User: What surface of the target does this minibinder cover? The target is a DUF4304 domain-containing protein from Micromonospora.

Target sequence: MTAQDAYHSVLRDVVAPALREMGFKGSGKLYRLDDEKCWVRLGFQSSVSNSAARVKFTVNLLVADKDAWTGSRDEKHYLPEVPSPNISYGQPFWWERIGALMPSGRDHWWTITDPLVASNVALEVVAAVRKFALPALIAQRDATSGS

Starting binder: MTEEQKKLKKQVDDMKKQIESVPDEQSGELEQLFEYAKFYLKFATAKNTDELAKKGLKIKIKEFKEVLKKL

Predicted starting complex, target first:
């Protein structure tokens, strides 16, 4: 089993079910919280340096006002109907990598080399999403909705 | 493709190689800029070139080079 196979397996079998228990919808590398006014999205980004022996990845977060997104698509016809959490589109859309939300405030990537490491990493990712990513998405969604 | 489009594609291909040579702990911002570049490259090099995508691509290539220079 390659490191990439181990990564895919824990995303499917451990991470995705846990994210769904937190209220996310989605699968694989793309998740969302449904909202009337905002796109609220979480994505897994794989490193370009990954190989069969080693996978490095991180978590990206996006909150975008739907009306503002539609306006951007009217100008930039190449933009997708639903924004990817793994692209930073710039103002006025909020985008952060999970490391910026964690206590260190520094870029944070996880590394998987084998199935045992993958299992431990999956638990760490779930904890980081629950503790840091989910609260940040909710707070930013509420702030963007203009209460 | 035009000569400009070939140069842009080469620059994006080079960005990938440059990320592979940077230590893992220093590559995160470069990786984000590369994802942006990769996304817009297909519109910047299309037959009916999107000029806004091409402008955005050039900006991200410049930003990538600036970040790499500071490493």
């Amino acid at each position: 089993m390659t490191a990439q196979d181990a990564y895919h397996s824990v995303l499917r079998d451990v991470v995705a079910p846990a994210l769904r228990e937190m209220g996310f919808k989605g699968s694989g590398k793309l998740y969302r919280l449904d909202d009337e006014k905002c796109w609220v999205r979480l994505g897994f980004q794989s490193s370009v340096s990954n190989s069969a022996a080693r996978v490095k990845f991180t978590v990206n977060l996006l909150v975008a006002d739907k009306d503002a997104w539609t306006g951007s698509r009217d100008e930039k016809h190449y933009l997708p109907e639903v924004p990817s959490p793994n692209i930073s589109y710039g103002q006025p859309f909020w985008w952060e990598r999970i490391g910026a939300l964690m206590p260190s405030g520094r870029d944070h990537w996880w590394t998987i080399t084998d199935p045992l490491v993958a299992s431990n990493v999956a638990l760490e990712v779930v904890a980081a999403v629950r503790k840091f990513a989910l609260p940040a998405l909710i707070a930013q969604r509420d702030a963007t909705s203009g209460s | 493709m035009t000569e400009e489009q070939k140069k842009l594609k080469k620059q994006v291909d080079d960005m990938k190689k440059q990320i592979e040579s940077v230590p893992d702990e220093q590559s995160g911002e470069l990786e984000q800029l590369f994802e942006y570049a990769k996304f817009y490259l297909k519109f910047a090099t299309a037959k009916n070139t999107d000029e806004l995508a091409k402008k955005g691509l050039k900006i991200k290539i410049k930003e990538f080079k600036e970040v790499l220079k500071k490493l």

Expert: It covers several strands and the loops around them. Binder helix 2 runs from target W95, R97 and W109, past S47 and V48, to the loop carrying Y78. Helices 1 and 3 flank it, and the binder loop before helix 2 meets target R54 and K56. All structures and outcomes here are computed, not measured.

User: What happens with G56E and I59K in binder helix 3?

Expert: Predicted affinity rises, and this mutant becomes the running best. Neither original residue holds a steady contact. E56 now grazes target Y78, while K59 stays clear. The contacts explain little, though replacing glycine may steady the helix.

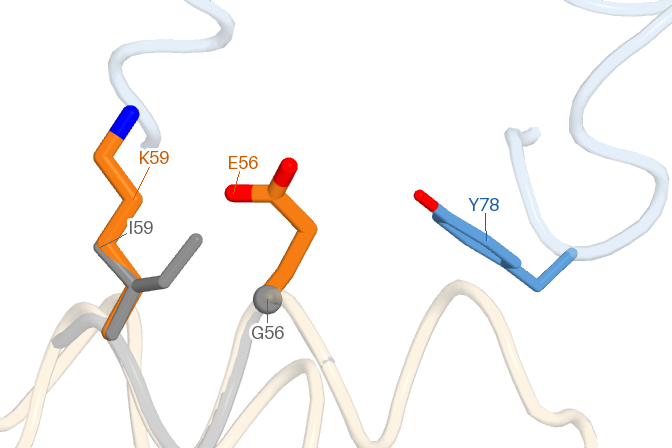
G56E and I59K near target Y78, with old side chains gray, new ones orange and target residues blue. Throughout, dashed lines are the polar contacts of just the one model drawn; the text goes by what most predictions agree on, which may be fewer bonds.

User: With those kept, what about D24L and F39L?

Expert: They are predicted to destabilize the complex severely, leaving no reliable pose. Binder D24 forms salt bridges with target R54 and K56, which leucine cannot make. F39, in helix 2, lies against target Y78, L79, I87 and Y89, a surface leucine may fill less well.

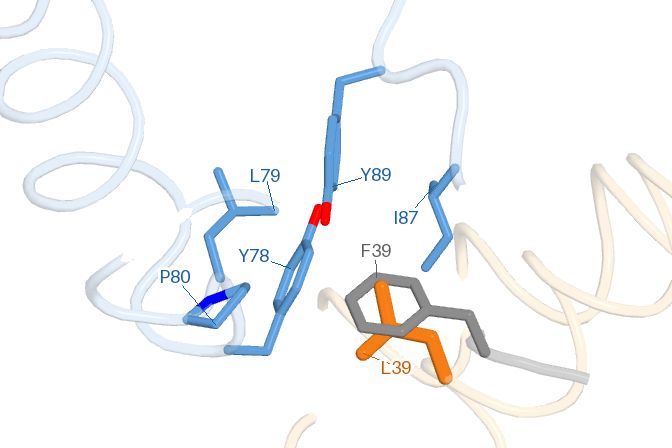
F39L with target Y78, L79, P80, I87 and Y89.

User: And E35Q with F43Y, both in helix 2?

Expert: The pair is predicted to be deleterious. Binder E35 only brushes the target, whereas Q35 hydrogen-bonds to the backbone of target N86. Y43 rests on target Y78 as phenylalanine does. These contacts leave the decline unexplained.

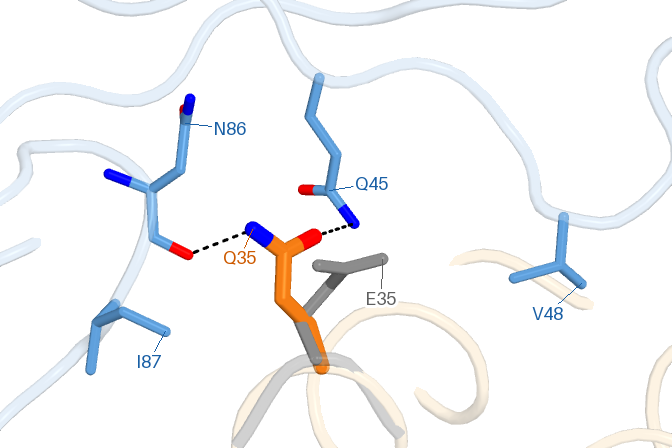
E35Q with target Q45, V48, N86 and I87.

User: How do F43M and D50E fare?

Expert: Predicted affinity falls. M43 still touches target Y78, but E50, in the binder loop after helix 2, loses aspartate's contact with that ring. Binder E35 gains contact with target Q45. A looser fit around Y78 could be the cost.

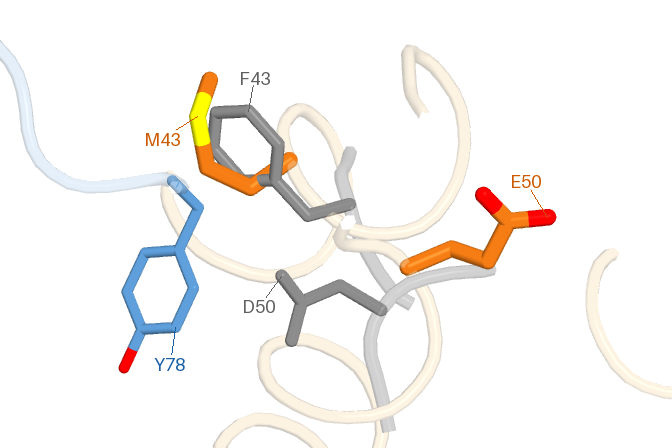
F43M and D50E beside target Y78.

User: What about E20K in helix 1, with F34L in helix 2?

Expert: This mutant is predicted to be neutral and is not kept. Either residue at binder position 20 just skims target V48 and S49, perhaps why reversing the charge is tolerated. Leucine covers V48 as F34 does. Binder E35 gains contact with target Q45, while D24 loses its backbone hydrogen bond to target K56.

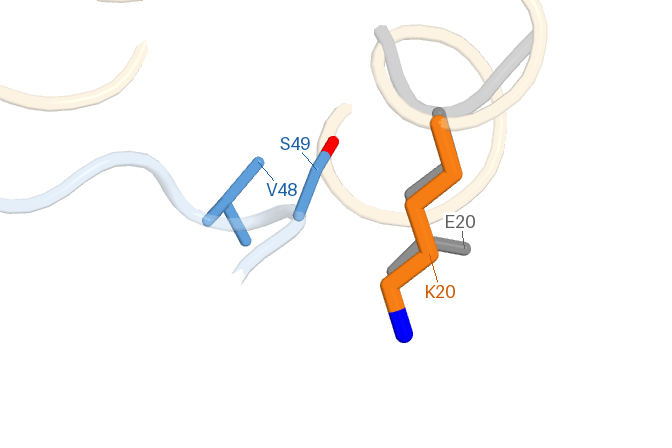
E20K near target V48 and S49.

User: What do E31D and D50M do?

Expert: Predicted affinity falls sharply, and the binder's placement becomes uncertain. E31, in helix 2, hydrogen-bonds to target S47 and the V48 backbone and lies against W109. Aspartate keeps the charge but may be too short to reach. Replacing D50 could also disturb target Y78.

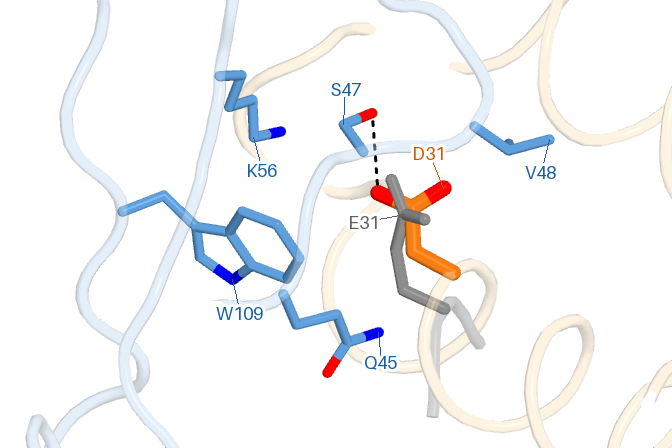
E31D with target Q45, S47, V48, K56 and W109.

User: And Q32E with E35T?

Expert: They are predicted to be strongly deleterious, with no dependable pose. Binder Q32, in helix 2, rests on target W95 and hydrogen-bonds to R97 and the N86 backbone. Glutamate lacks the amide's ability to donate a hydrogen bond, and β-branched threonine suits helices poorly. Either might matter.

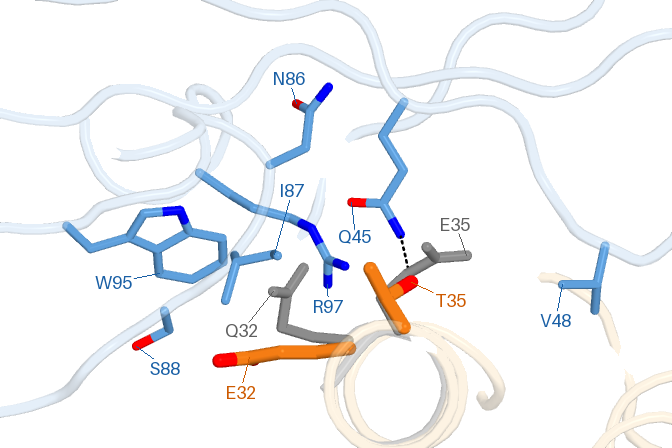
Q32E and E35T with target Q45, V48, N86, I87, S88, W95 and R97.

User: What about Q32I, with L52N in helix 3?

Expert: These are predicted to destabilize the complex, and the pose is unresolved. Isoleucine cannot supply Q32's side-chain hydrogen bonds, and asparagine shrinks the nonpolar surface that binder L52 offers target E75.

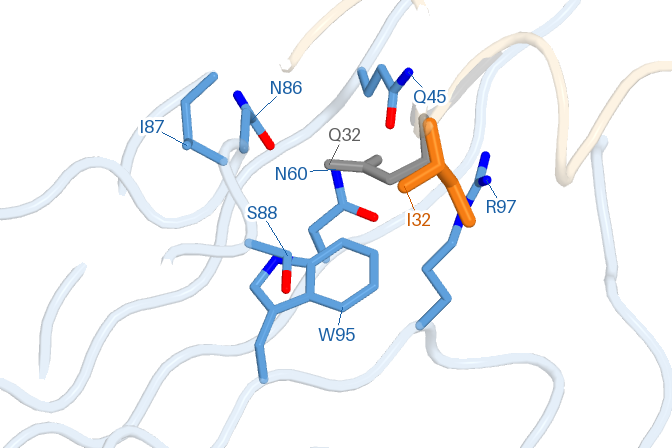
Q32I with target Q45, N60, N86, I87, S88, W95 and R97.

User: How does I19L in helix 1 go with E35N?

Expert: Predicted affinity drops. L19 keeps isoleucine's contact with target V48, N35 gains a hydrogen bond to the target N86 backbone, and binder L52 reaches target K76. The contacts offer no reason, but as with Q35, that added bond comes without an overall gain.

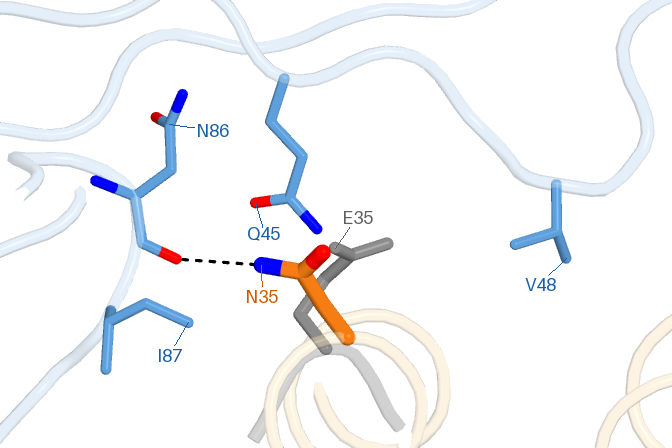
E35N with target Q45, V48, N86 and I87.

User: Suppose E31D and F39L come together?

Expert: A steep fall in affinity is predicted, without a trustworthy pose. Shortening binder E31 may break its bonds to target S47 and V48, while F39L removes the ring beside target Y78 and I87. Neither change appears alone, so their shares are unknown.

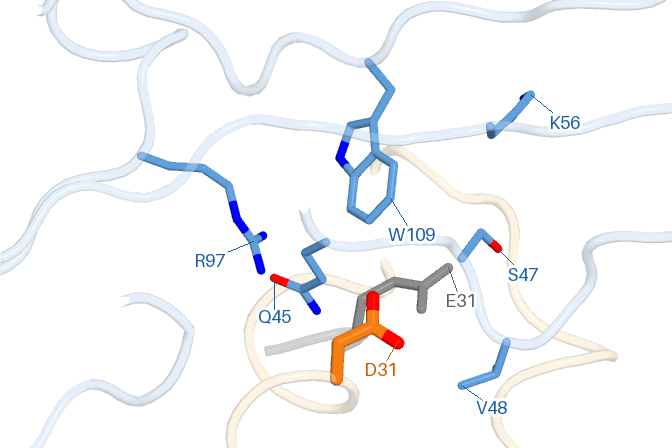
E31D with target Q45, S47, V48, K56, R97 and W109.

User: And E35V with F39M?

Expert: The mutant is predicted to be deleterious. V35 settles against target I87. M39 also touches I87 but gives up phenylalanine's contacts with Y78, L79 and Y89, suggesting that a broad ring spans this patch better than a flexible chain.

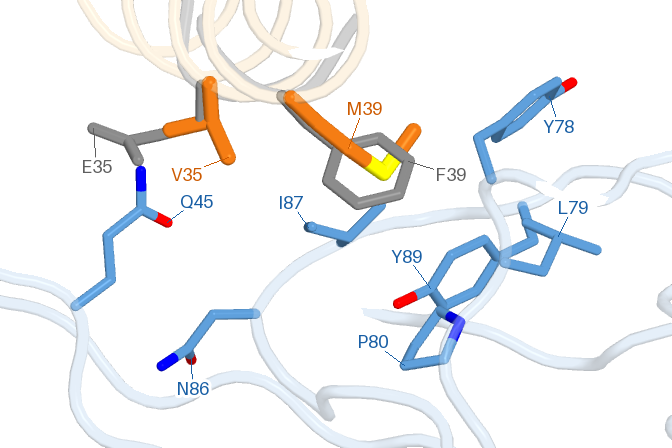
F39M and E35V with target Q45, Y78, L79, P80, N86, I87 and Y89.

User: What comes of D24F and Q32L?

Expert: Heavy destabilization of the complex is predicted, and no clear binding geometry emerges. Both changes put nonpolar groups where polar ones meet basic target residues: D24 at R54 and K56, and Q32 at R97. Losing those partnerships is a plausible cause.

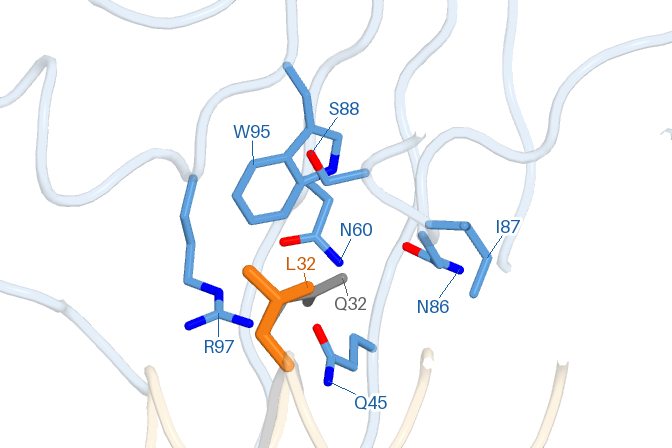
Q32L, laid onto the earlier design's pose, with target Q45, N60, N86, I87, S88, W95 and R97.

User: What about F34W and F43Y?

Expert: Predicted affinity declines, and the pose is in doubt. The original rings rest on target V48 and Y78 respectively. Tryptophan's bulk or tyrosine's hydroxyl may fit awkwardly, but no reliable contacts tell which.

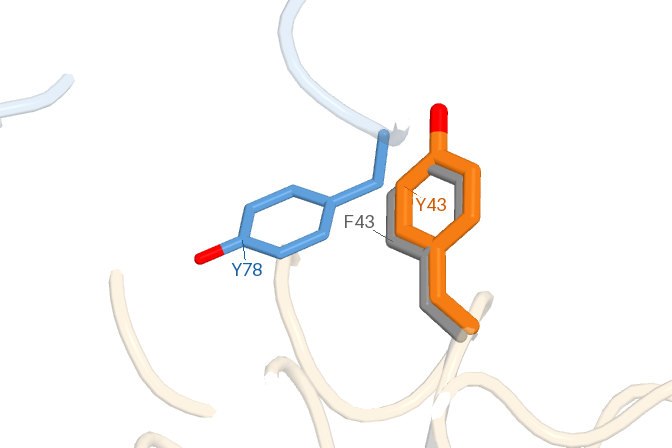
F43Y beside target Y78.

User: And F34Y with Y36D, also in helix 2?

Expert: They are predicted to stabilize the complex greatly, giving a new running best. Y34 still covers target V48. D36, like the tyrosine it replaces, touches target S88 and hydrogen-bonds to its backbone. Binder L52 adds contact with target K76. Such similar contacts don't explain so large a gain, and neither change can be credited alone.

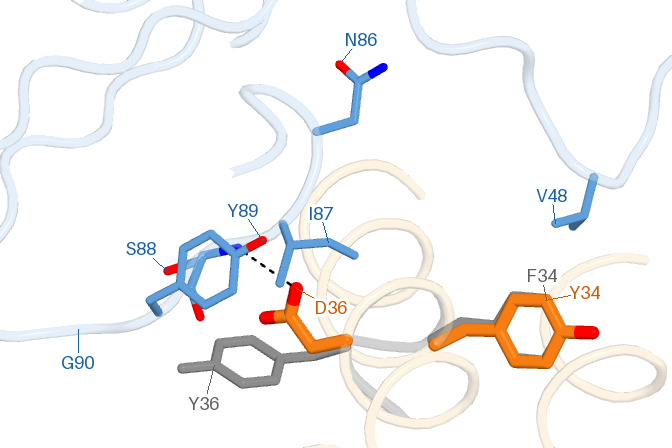
Y36D and F34Y with target V48, N86, I87, S88, Y89 and G90.

User: From that design, what do Y34F and F43L do?

Expert: Predicted affinity falls. Both new residues keep their target partners, V48 and Y78, and binder E35 picks up target Q45. However, binder F39 loses target L79 and P80, so the fit along that loop may loosen.

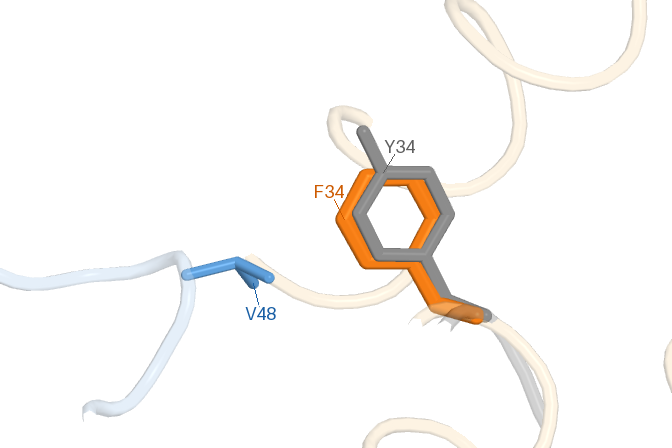
Y34F beside target V48.

User: How about D24Y, with E29D in helix 2?

Expert: They are predicted to be highly deleterious, with no credible pose. Binder E29 only grazes target R97, whereas D24 pairs with R54 and K56. The lost charge is the likelier cause, since every mutant replacing D24 fares much worse, though always alongside another change.

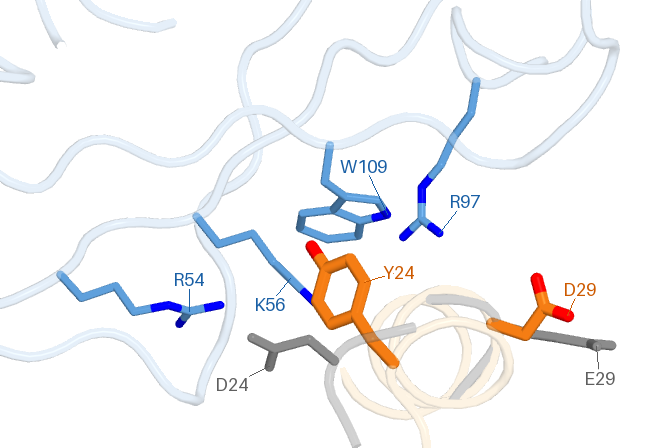
D24Y and E29D, laid onto the earlier design's pose, with target R54, K56, R97 and W109.

User: And L52Y with E56D in helix 3?

Expert: Predicted affinity stays about level, so the running best stands. Y52 retains leucine's contacts with target E75 and K76. D56 forms a salt bridge with K76 and a hydrogen bond to Y78, and binder K60 bonds to the target S88 backbone. Shedding water from these polar groups may offset the new bonds.

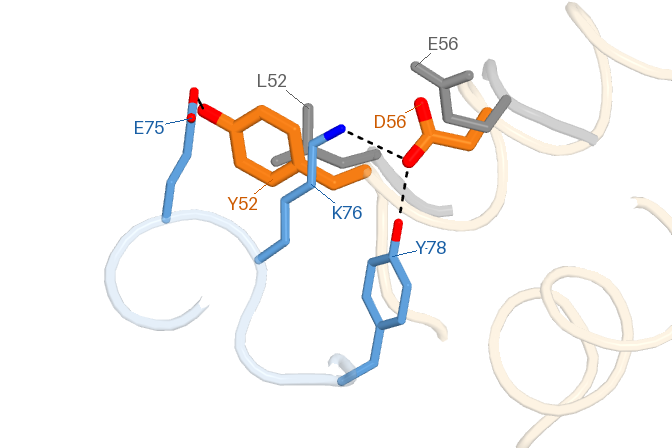
L52Y and E56D with target E75, K76 and Y78.

User: What about Y34K and D36M?

Expert: The changes are predicted to destabilize the complex substantially. K34 still touches target V48, and M36 touches S88 but loses the backbone hydrogen bond. Binder G28 and Q32 lose their bonds to target R97, and L52 leaves K76, which suggests a wider shift in the fit.

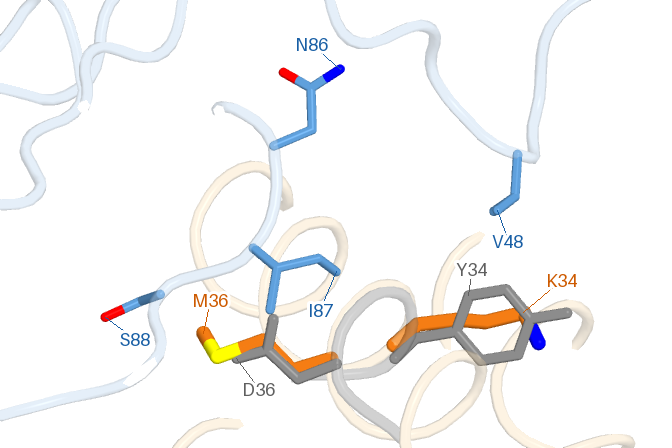
D36M and Y34K with target V48, N86, I87 and S88.

User: Which design is best overall?

Expert: The one carrying F34Y, Y36D, G56E and I59K. It has a confidently modelled interface and is predicted to bind far better than the start.

Its sequence: MTEEQKKLKKQVDDMKKQIESVPDEQSGELEQLYEDAKFYLKFATAKNTDELAKKELKKKIKEFKEVLKKL

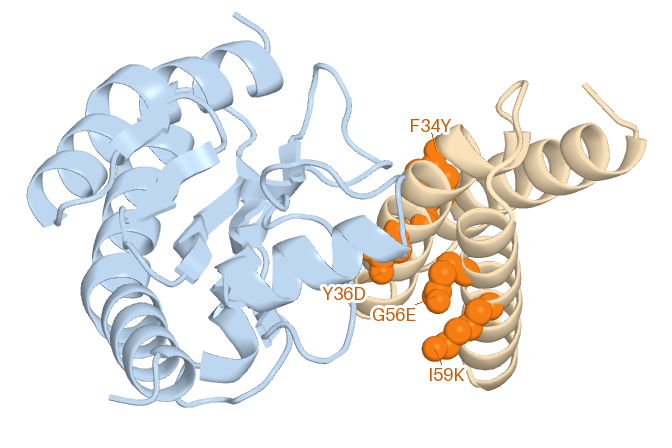
The final complex, with the target pale blue, the binder pale orange and side chains differing from the start as orange spheres.

User: So what does this target want from a binder?

Expert: The predictions favor a helix with polar anchors at one end and aromatic rings at the other, although paired changes make each position's role an inference. On the binder, they favor aspartate at 24 for target R54 and K56, glutamate at 31 to reach S47 and the V48 backbone, and glutamine at 32 for N86, W95 and R97. Phenylalanines at 39 and 43 suit the Y78 loop, supported by Y40, D50 and A53. Tyrosine at 34, over target V48, is favored together with aspartate at 36, beside S88, as is the pair E56 and K59.

They disfavor removing the charge at 24, shortening 31, replacing the amide at 32, swapping out the rings at 39 and 43, and combining lysine at 34 with methionine at 36. Extra hydrogen bonds from 35 or 56 bring no predicted gain in these mutants.